# Side-chain substitutions in a minibinder for ComFB

The target was competence protein ComFB from Gemmatimonadota.

Target sequence: MIVNVMEHHVVEAYERLKAIVADFEDSPEHREDVVVYALNRLPPKYVVTHEGKAVTEAALDAPQHRTAIEVQVIEALRQVARVPRSKRRHSQGGG

Starting binder: SNPYPDSDIQSAARQLAGLLKDFSPREREALRQVSKRSLARSPGGEEFIDDAFDRALAIIAAQ

Backbone model:
């Protein structure tokens, strides 16, 4: 099965970081928005095998990669807090 | 000294500076501690984070 190992890193970062952004409303819909926003701004790391996953996870242990993930998750939290889904849905109705 | 390449630390610092300039000092410190805890088991990870944050704050101060 093909998986993107960045997904769990982004989700774990979301859980650690969401409280730092005071204006962020933690809801299932906003969680999805944050995760998608961050994943689309990070290089994907697709793997198939347990061995491929282990090699890829070891490479991602480097702190500059962990910092890049955290930066993108925080940027995503700030973006969603500024333009929450209810506001975007209201605007969508016009057109 | 820090076991990571200077260019990796500086790259992280530039990204952090763009992010942290809009944060309060309390929010900056909270993020530093969360980041350090996530790397606490990586060799040199906490030192990397402290160095990257210190550089980022210096970048912000120079603006």
């Amino acid at each position: 099965m093909i998986v993107n190992v960045m997904e769990h890193h982004v989700v774990e970062a979301y859980e650690r970081l969401k409280a730092i952004v005071a204006d962020f409303e933690d809801s299932p819909e906003h969680r999805e928005d944050v995760v998608v926003y961050a994943l689309n701004r990070l290089p994907p790391k697709y793997v198939v095998t347990h061995e491929g996953k282990a090699v890829t996870e070891a490479a991602l242990d480097a702190p500059q990669h962990r910092t890049a993930i955290e930066v993108q998750v925080i940027e995503a939290l700030r973006q969603v807090a500024r333009v929450p889904r209810s506001k975007r849905r209201h605007s969508q109705g016009g057109g | 000294s820090n076991p990571y390449p200077d260019s990796d630390i500086q790259s992280a610092a530039r990204q952090l500076a763009g992010l942290l300039k809009d944060f309060s000092p309390r929010e900056r410190e909270a993020l530093r501690q969360v980041s350090k805890r996530s790397l606490a088991r990586s060799p040199g990870g906490e030192e990397f984070i402290d160095d990257a944050f210190d550089r980022a704050l210096a970048i912000i101060a120079a603006q």

All structures and changes in binding described here were computed, and none was confirmed by measurement.

## Candidate 1: L39F

L39F was expected to weaken binding relative to the starting design. On the binder's second helix, L39 rested against the target's P63 and R66, and phenylalanine kept both partners. Elsewhere, binder L16 reached target V71 and binder S38 gained a hydrogen bond to target R16. These contacts did not explain the decline, though the ring may have been too bulky for the site. The starting design remained the running best.

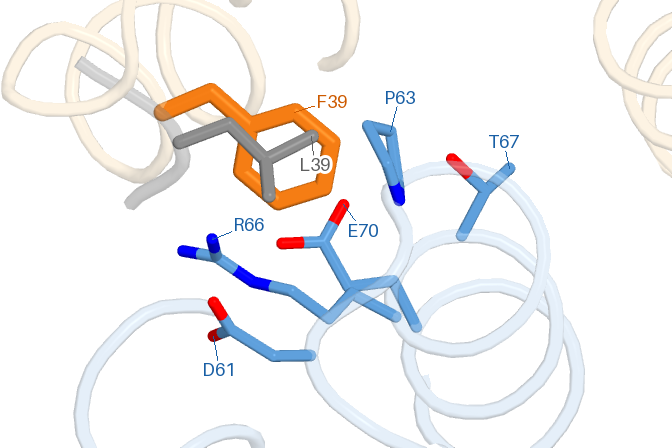
L39F near target D61, P63, R66, T67 and E70, with the old side chain gray, the new one orange and target residues blue. The close-ups each come from a single predicted structure, whose polar contacts are dashed; the text goes by what most predictions agree on, which may be fewer bonds.

## Candidate 2: Y4K

With Y4K, the binder was predicted to hold the target about as strongly as before. Y4, in the binder's opening loop, lay against target P63, whereas lysine found no lasting partner. The tyrosine's contact therefore seemed to contribute little. The substitution was not kept.

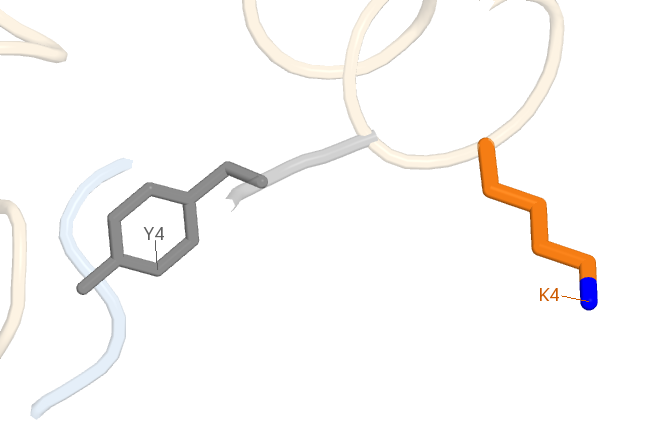
Y4K, with the old binder laid onto the new pose and no target residue close enough to draw.

## Candidate 3: D8Q + A12Q

Versus the running best, D8Q + A12Q bound worse in the prediction. Both positions, on the first helix, kept their partners: Q8 still hydrogen-bonded to target Q64, and Q12 still touched target T67. Binder D22 gained a backbone hydrogen bond to target R78, but binder L31 and S38 lost their packing against target I20 and R16, respectively. The longer side chains may have shifted the binder, though neither could be blamed alone. Both were dropped.

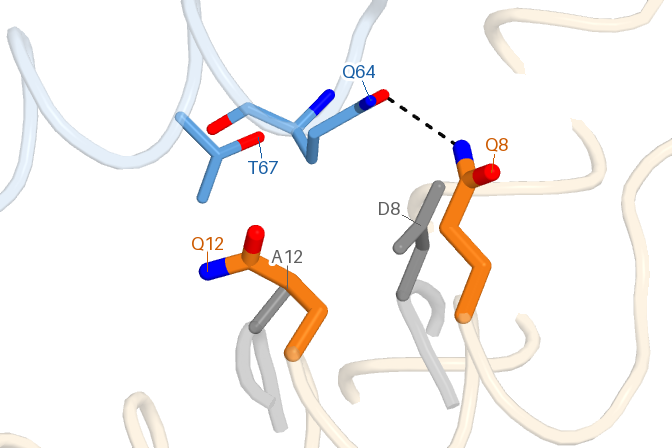
D8Q + A12Q beside target Q64 and T67.

## Candidate 4: S42I

S42I was expected to improve binding greatly. In the loop after the binder's second helix, S42 had only grazed target D61. Isoleucine settled against both D61 and R66 of the target. Even charged residues have nonpolar carbons along their side chains, and a larger hydrophobic group probably covered these better than serine could. This candidate became the running best.

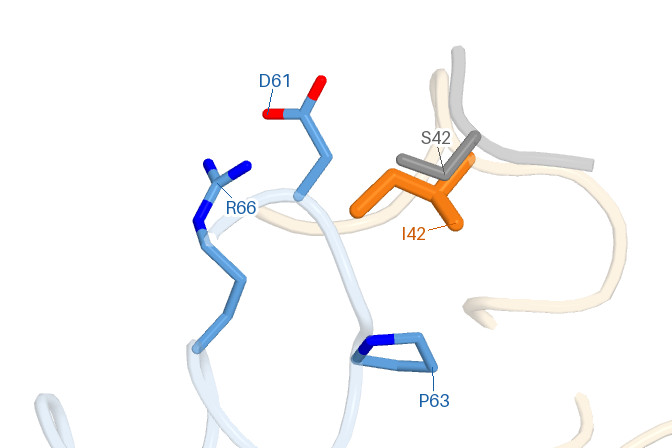
S42I beside target D61, P63 and R66.

## Candidate 5: D8T

Given D8T, the binder was predicted to bind about as strongly. Threonine on the first helix stayed against target Q64 but gave up the hydrogen bond that aspartate had made to it. That bond may have been worth little, as often happens where water competes for polar groups. D8 was retained.

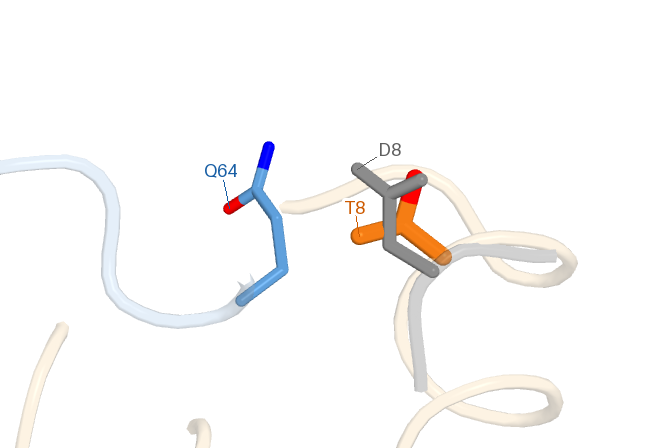
D8T beside target Q64.

## Candidate 6: L31F + L39V

Compared with the running best, L31F + L39V was modelled as binding better. On the second helix, L31 had touched target I20 and I74, and phenylalanine extended that reach to L17 and E70. The smaller V39 kept leucine's contacts with target P63 and R66. Fuller coverage of a largely hydrophobic patch by the ring was a plausible cause, but this pair alone could not apportion the credit. Both substitutions were carried forward.

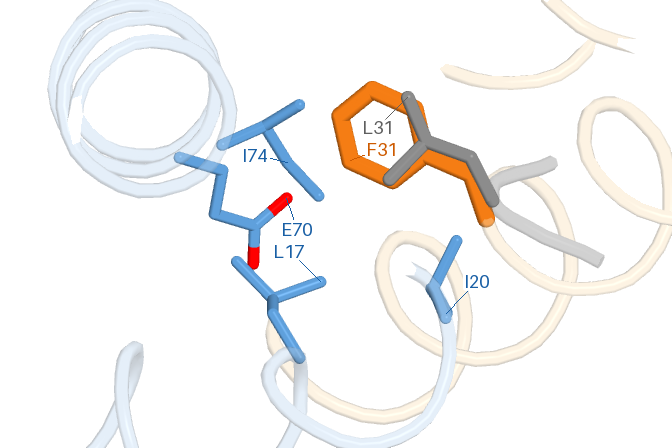
L31F among target L17, I20, E70 and I74.

## Candidate 7: S35Y

S35Y was expected to weaken binding severely. S35, on the second helix, had hydrogen-bonded to target E70. Tyrosine instead bonded to target T67 and pressed against T67 and E70, while binder S38 also lost its hydrogen bond to E70. The large ring probably crowded the carboxylate while depriving it of hydroxyl partners, a costly situation for a charged group. Serine stayed.

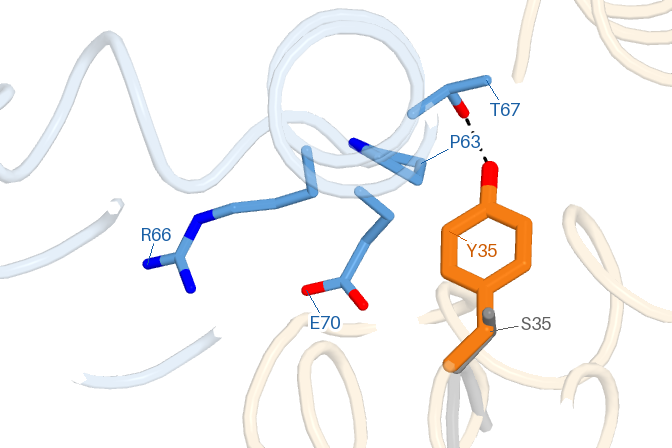
S35Y near target P63, R66, T67 and E70.

## Candidate 8: F31M

With F31M, the binder's computed hold on the target was about as strong as before. Methionine preserved the second helix's contacts here with target I20, E70 and I74, losing only L17. Its long, flexible, nonpolar side chain seemed an adequate stand-in for the ring. The running best kept F31.

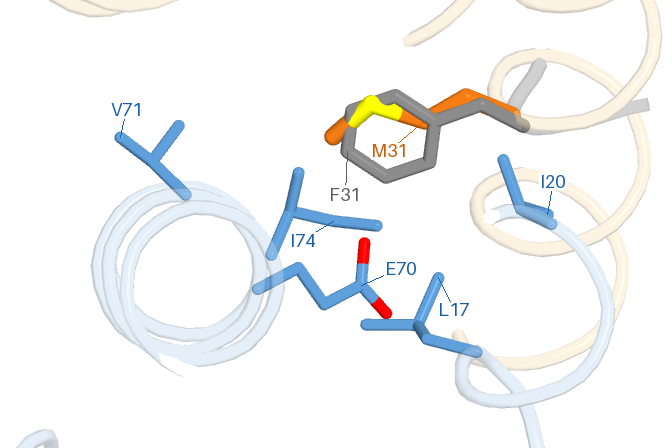
F31M among target L17, I20, E70, V71 and I74.

## Candidate 9: V34D

Against the running best, V34D was predicted to bind far worse. V34, on the second helix, lay against target R16 and L17. Aspartate kept these neighbours and formed a salt bridge with R16, but it also brought a negative charge close to target E70. That repulsion, along with the cost of shedding water beside a leucine, probably outweighed the salt bridge. Valine was retained.

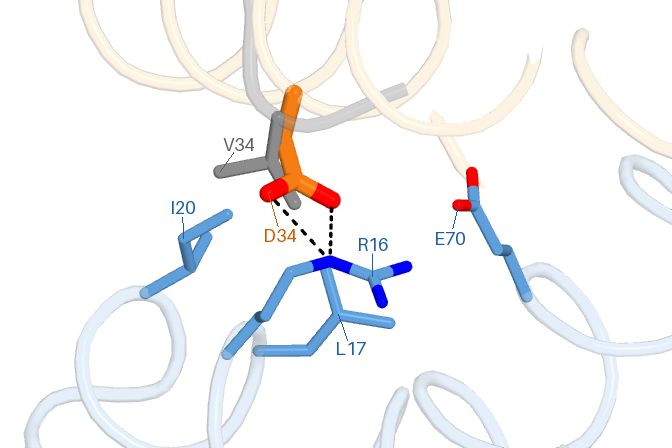
V34D near target R16, L17, I20 and E70.

## Candidate 10: F23L

F23L was expected to improve binding. From the loop between the first two helices, F23 had touched target I74 and R78. Leucine kept only R78, while binder Q15 gained a contact with target A68. The local contacts offered no clear reason for the gain, although a smaller side chain may have let the first helix settle more comfortably. L23 joined the running best.

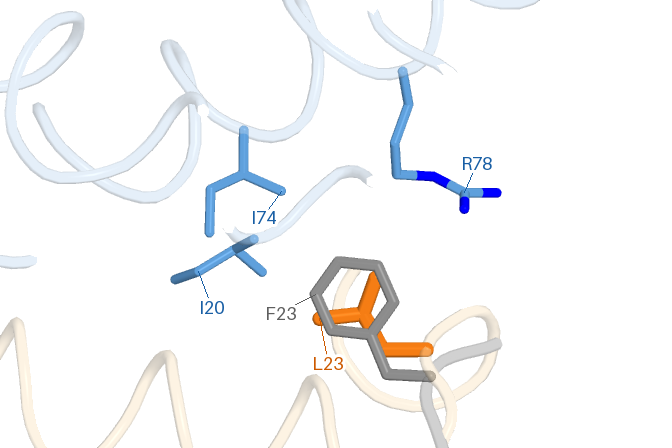
F23L near target I20, I74 and R78.

## Candidate 11: F31L

Once given F31L, the binder was predicted to bind less strongly. Restoring leucine on the second helix preserved contact with target I20 and I74 but gave up L17 and E70. Because it changed position 31 alone, this candidate supported the idea that phenylalanine's broader coverage had contributed to the gain in candidate 6. F31 stayed.

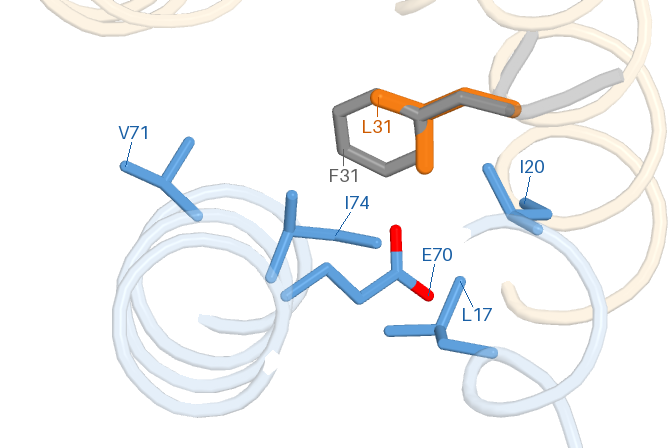
F31L among target L17, I20, E70, V71 and I74.

## Candidate 12: A30L

Versus the running best, A30L bound about equally well in the model. Alanine on the second helix already touched target I20, and leucine reached nothing further. The extra hydrophobic bulk apparently had little useful surface to cover, and it was not carried forward.

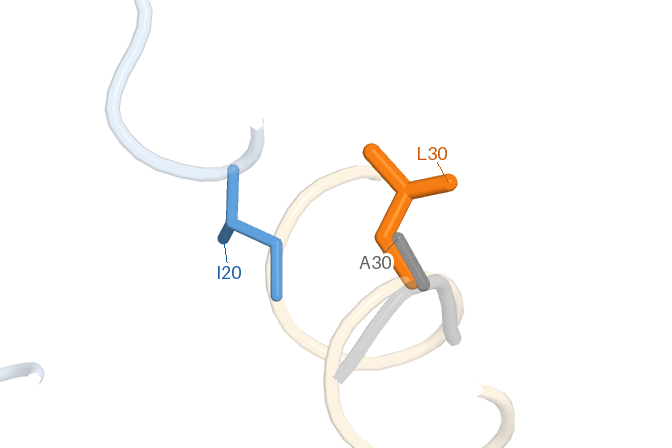
A30L beside target I20.

## Candidate 13: F31E + G45P

F31E + G45P was expected to weaken binding drastically. Beforehand, F31 on the second helix had nestled among target L17, I20, E70 and I74, and G45 on the third had just brushed target P63. The variant could not be placed reliably on the target, so its contacts were unknown. Glutamate would be poorly suited to a greasy patch beside E70, and proline could have strained the backbone where glycine fitted. Either or both might have been responsible, and neither was kept.

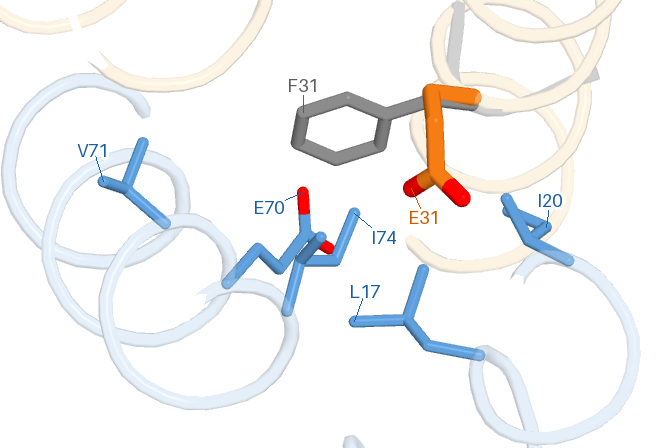
F31E, with the variant laid onto the earlier design's pose, near target L17, I20, E70, V71 and I74.

## Candidate 14: L19K + F31I

With L19K + F31I, the binder was computed to bind less strongly. On the first helix, L19 had touched target V71 and I74; lysine kept V71 but traded I74 for E75. On the second, I31 retained target L17, I20 and I74 but lost E70.

Elsewhere, binder E27 gained a hydrogen bond to the backbone of target A22, and binder I42 reached target A62. Binder D8 lost its hydrogen bond to target Q64, and binder Q15 parted from target A68. A charge beside hydrophobic V71 and I74 may have been costly, but this pair alone could not show that. Both substitutions were dropped.

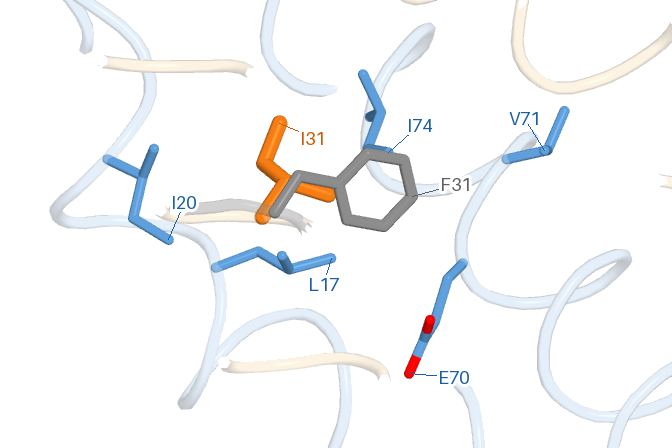
F31I among target L17, I20, E70, V71 and I74.

## Candidate 15: L19V + S38H

Relative to the running best, L19V + S38H was predicted to bind better. V19 on the first helix kept target V71 and I74 and added E75. On the second helix, H38 exchanged serine's hydrogen bond to target E70 for hydrogen bonds and packing with target R16 and R66. Neutral histidine can both accept a hydrogen bond from arginine and lie against it, which may have suited this site.

Binder E27 also bonded to the backbone of target A22, while binder A30 and V39 lost touch with target I20 and P63, respectively. Neither substitution was tested alone, and they entered the running best together.

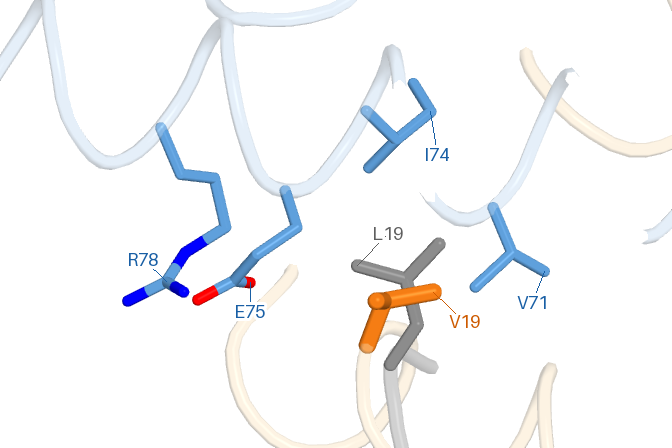
L19V near target V71, I74, E75 and R78.

## Candidate 16: D8T + F31I

D8T + F31I was expected to leave binding about as it was. T8 on the first helix touched target Q64 without the former hydrogen bond, and I31 on the second kept target L17, I20 and I74 but lost E70. Binder A30, V39 and I42 gained contacts with target I20, P63 and A62, respectively.

Since D8T alone had been neutral, isoleucine seemed tolerable at position 31. That pointed to L19K as the likelier liability in candidate 14, although the surrounding sequence differed. The running best was unchanged.

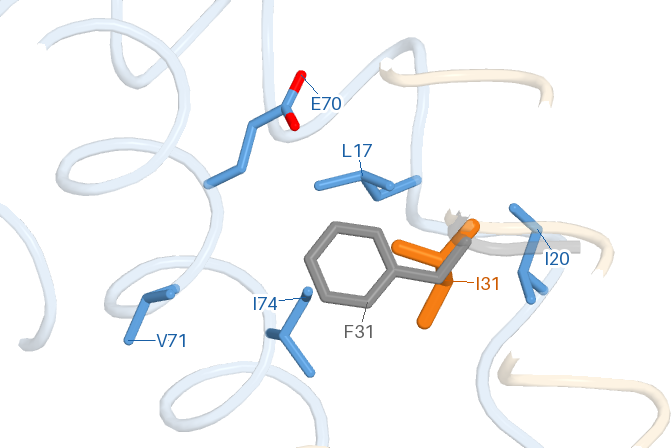
F31I beside target L17, I20, E70, V71 and I74.

## Candidate 17: D22P

Carrying D22P, the binder was predicted to bind about as strongly. At the end of the first helix, D22 formed a salt bridge with target R78 but also sat near the negative charge of target E75. Proline stayed against R78 and removed both the attraction and the repulsion, which may have roughly cancelled. D22 was kept.

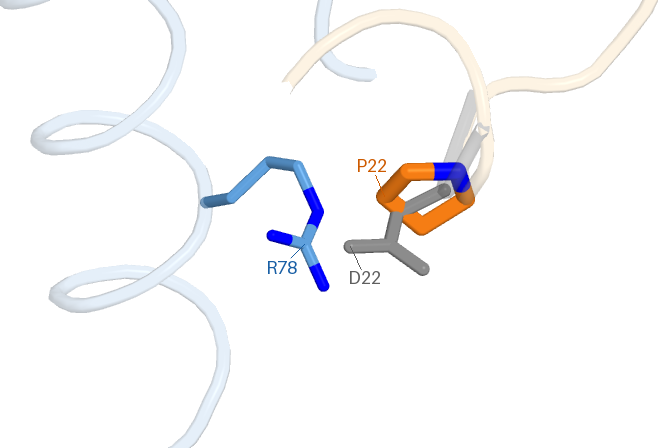
D22P beside target R78.

## The best design

Candidate 15 was the best overall. It differed from the start by L19V + F23L + L31F + S38H + L39V + S42I and was predicted to bind far better, with a confidently modelled interface.

Final binder: SNPYPDSDIQSAARQLAGVLKDLSPREREAFRQVSKRHVARIPGGEEFIDDAFDRALAIIAAQ

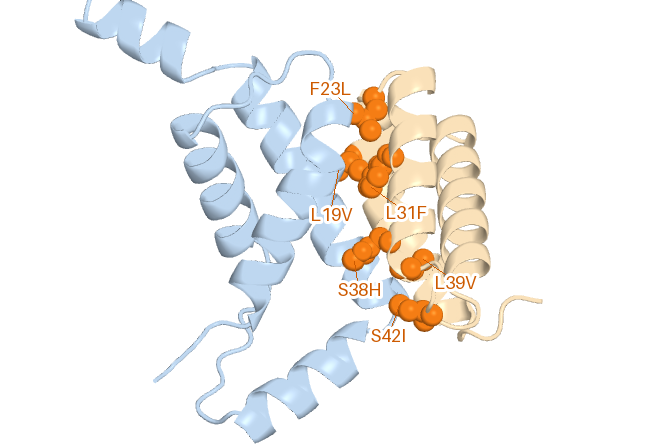
The whole final complex, with the target pale blue, the binder pale orange and side chains that differ from the start as orange spheres.

## What ComFB wants from a binder

The predictions favored nonpolar coverage of the target's L17, I20, V71 and I74. At binder position 31, phenylalanine did better than leucine, while methionine and, in a paired substitution, isoleucine were comparable to it. Around it, the favored design had valine at 34 against target R16, L17 and I20, valine at 19 against V71, I74 and E75, and leucine rather than phenylalanine at 23 against I74 and R78.

For the target's charged residues, the predictions favored a small hydrogen-bonding serine at binder position 35, facing E70, and histidine at 38, facing R16 and R66, though H38 was only tested with V19. Binder position 39 carried a compact valine, phenylalanine having fared worse than leucine. Isoleucine at 42 brought a large predicted gain beside target D61 and R66, although those contacts were not evident in the final model.

The predictions argued against a bulky ring at binder position 35 or 39, a negative charge at 34 and, less certainly, glutamate at 31, lysine at 19 or proline at 45. Single substitutions at 4, 8, 22 and 30 made little difference, even though all of these positions touched the target when tested.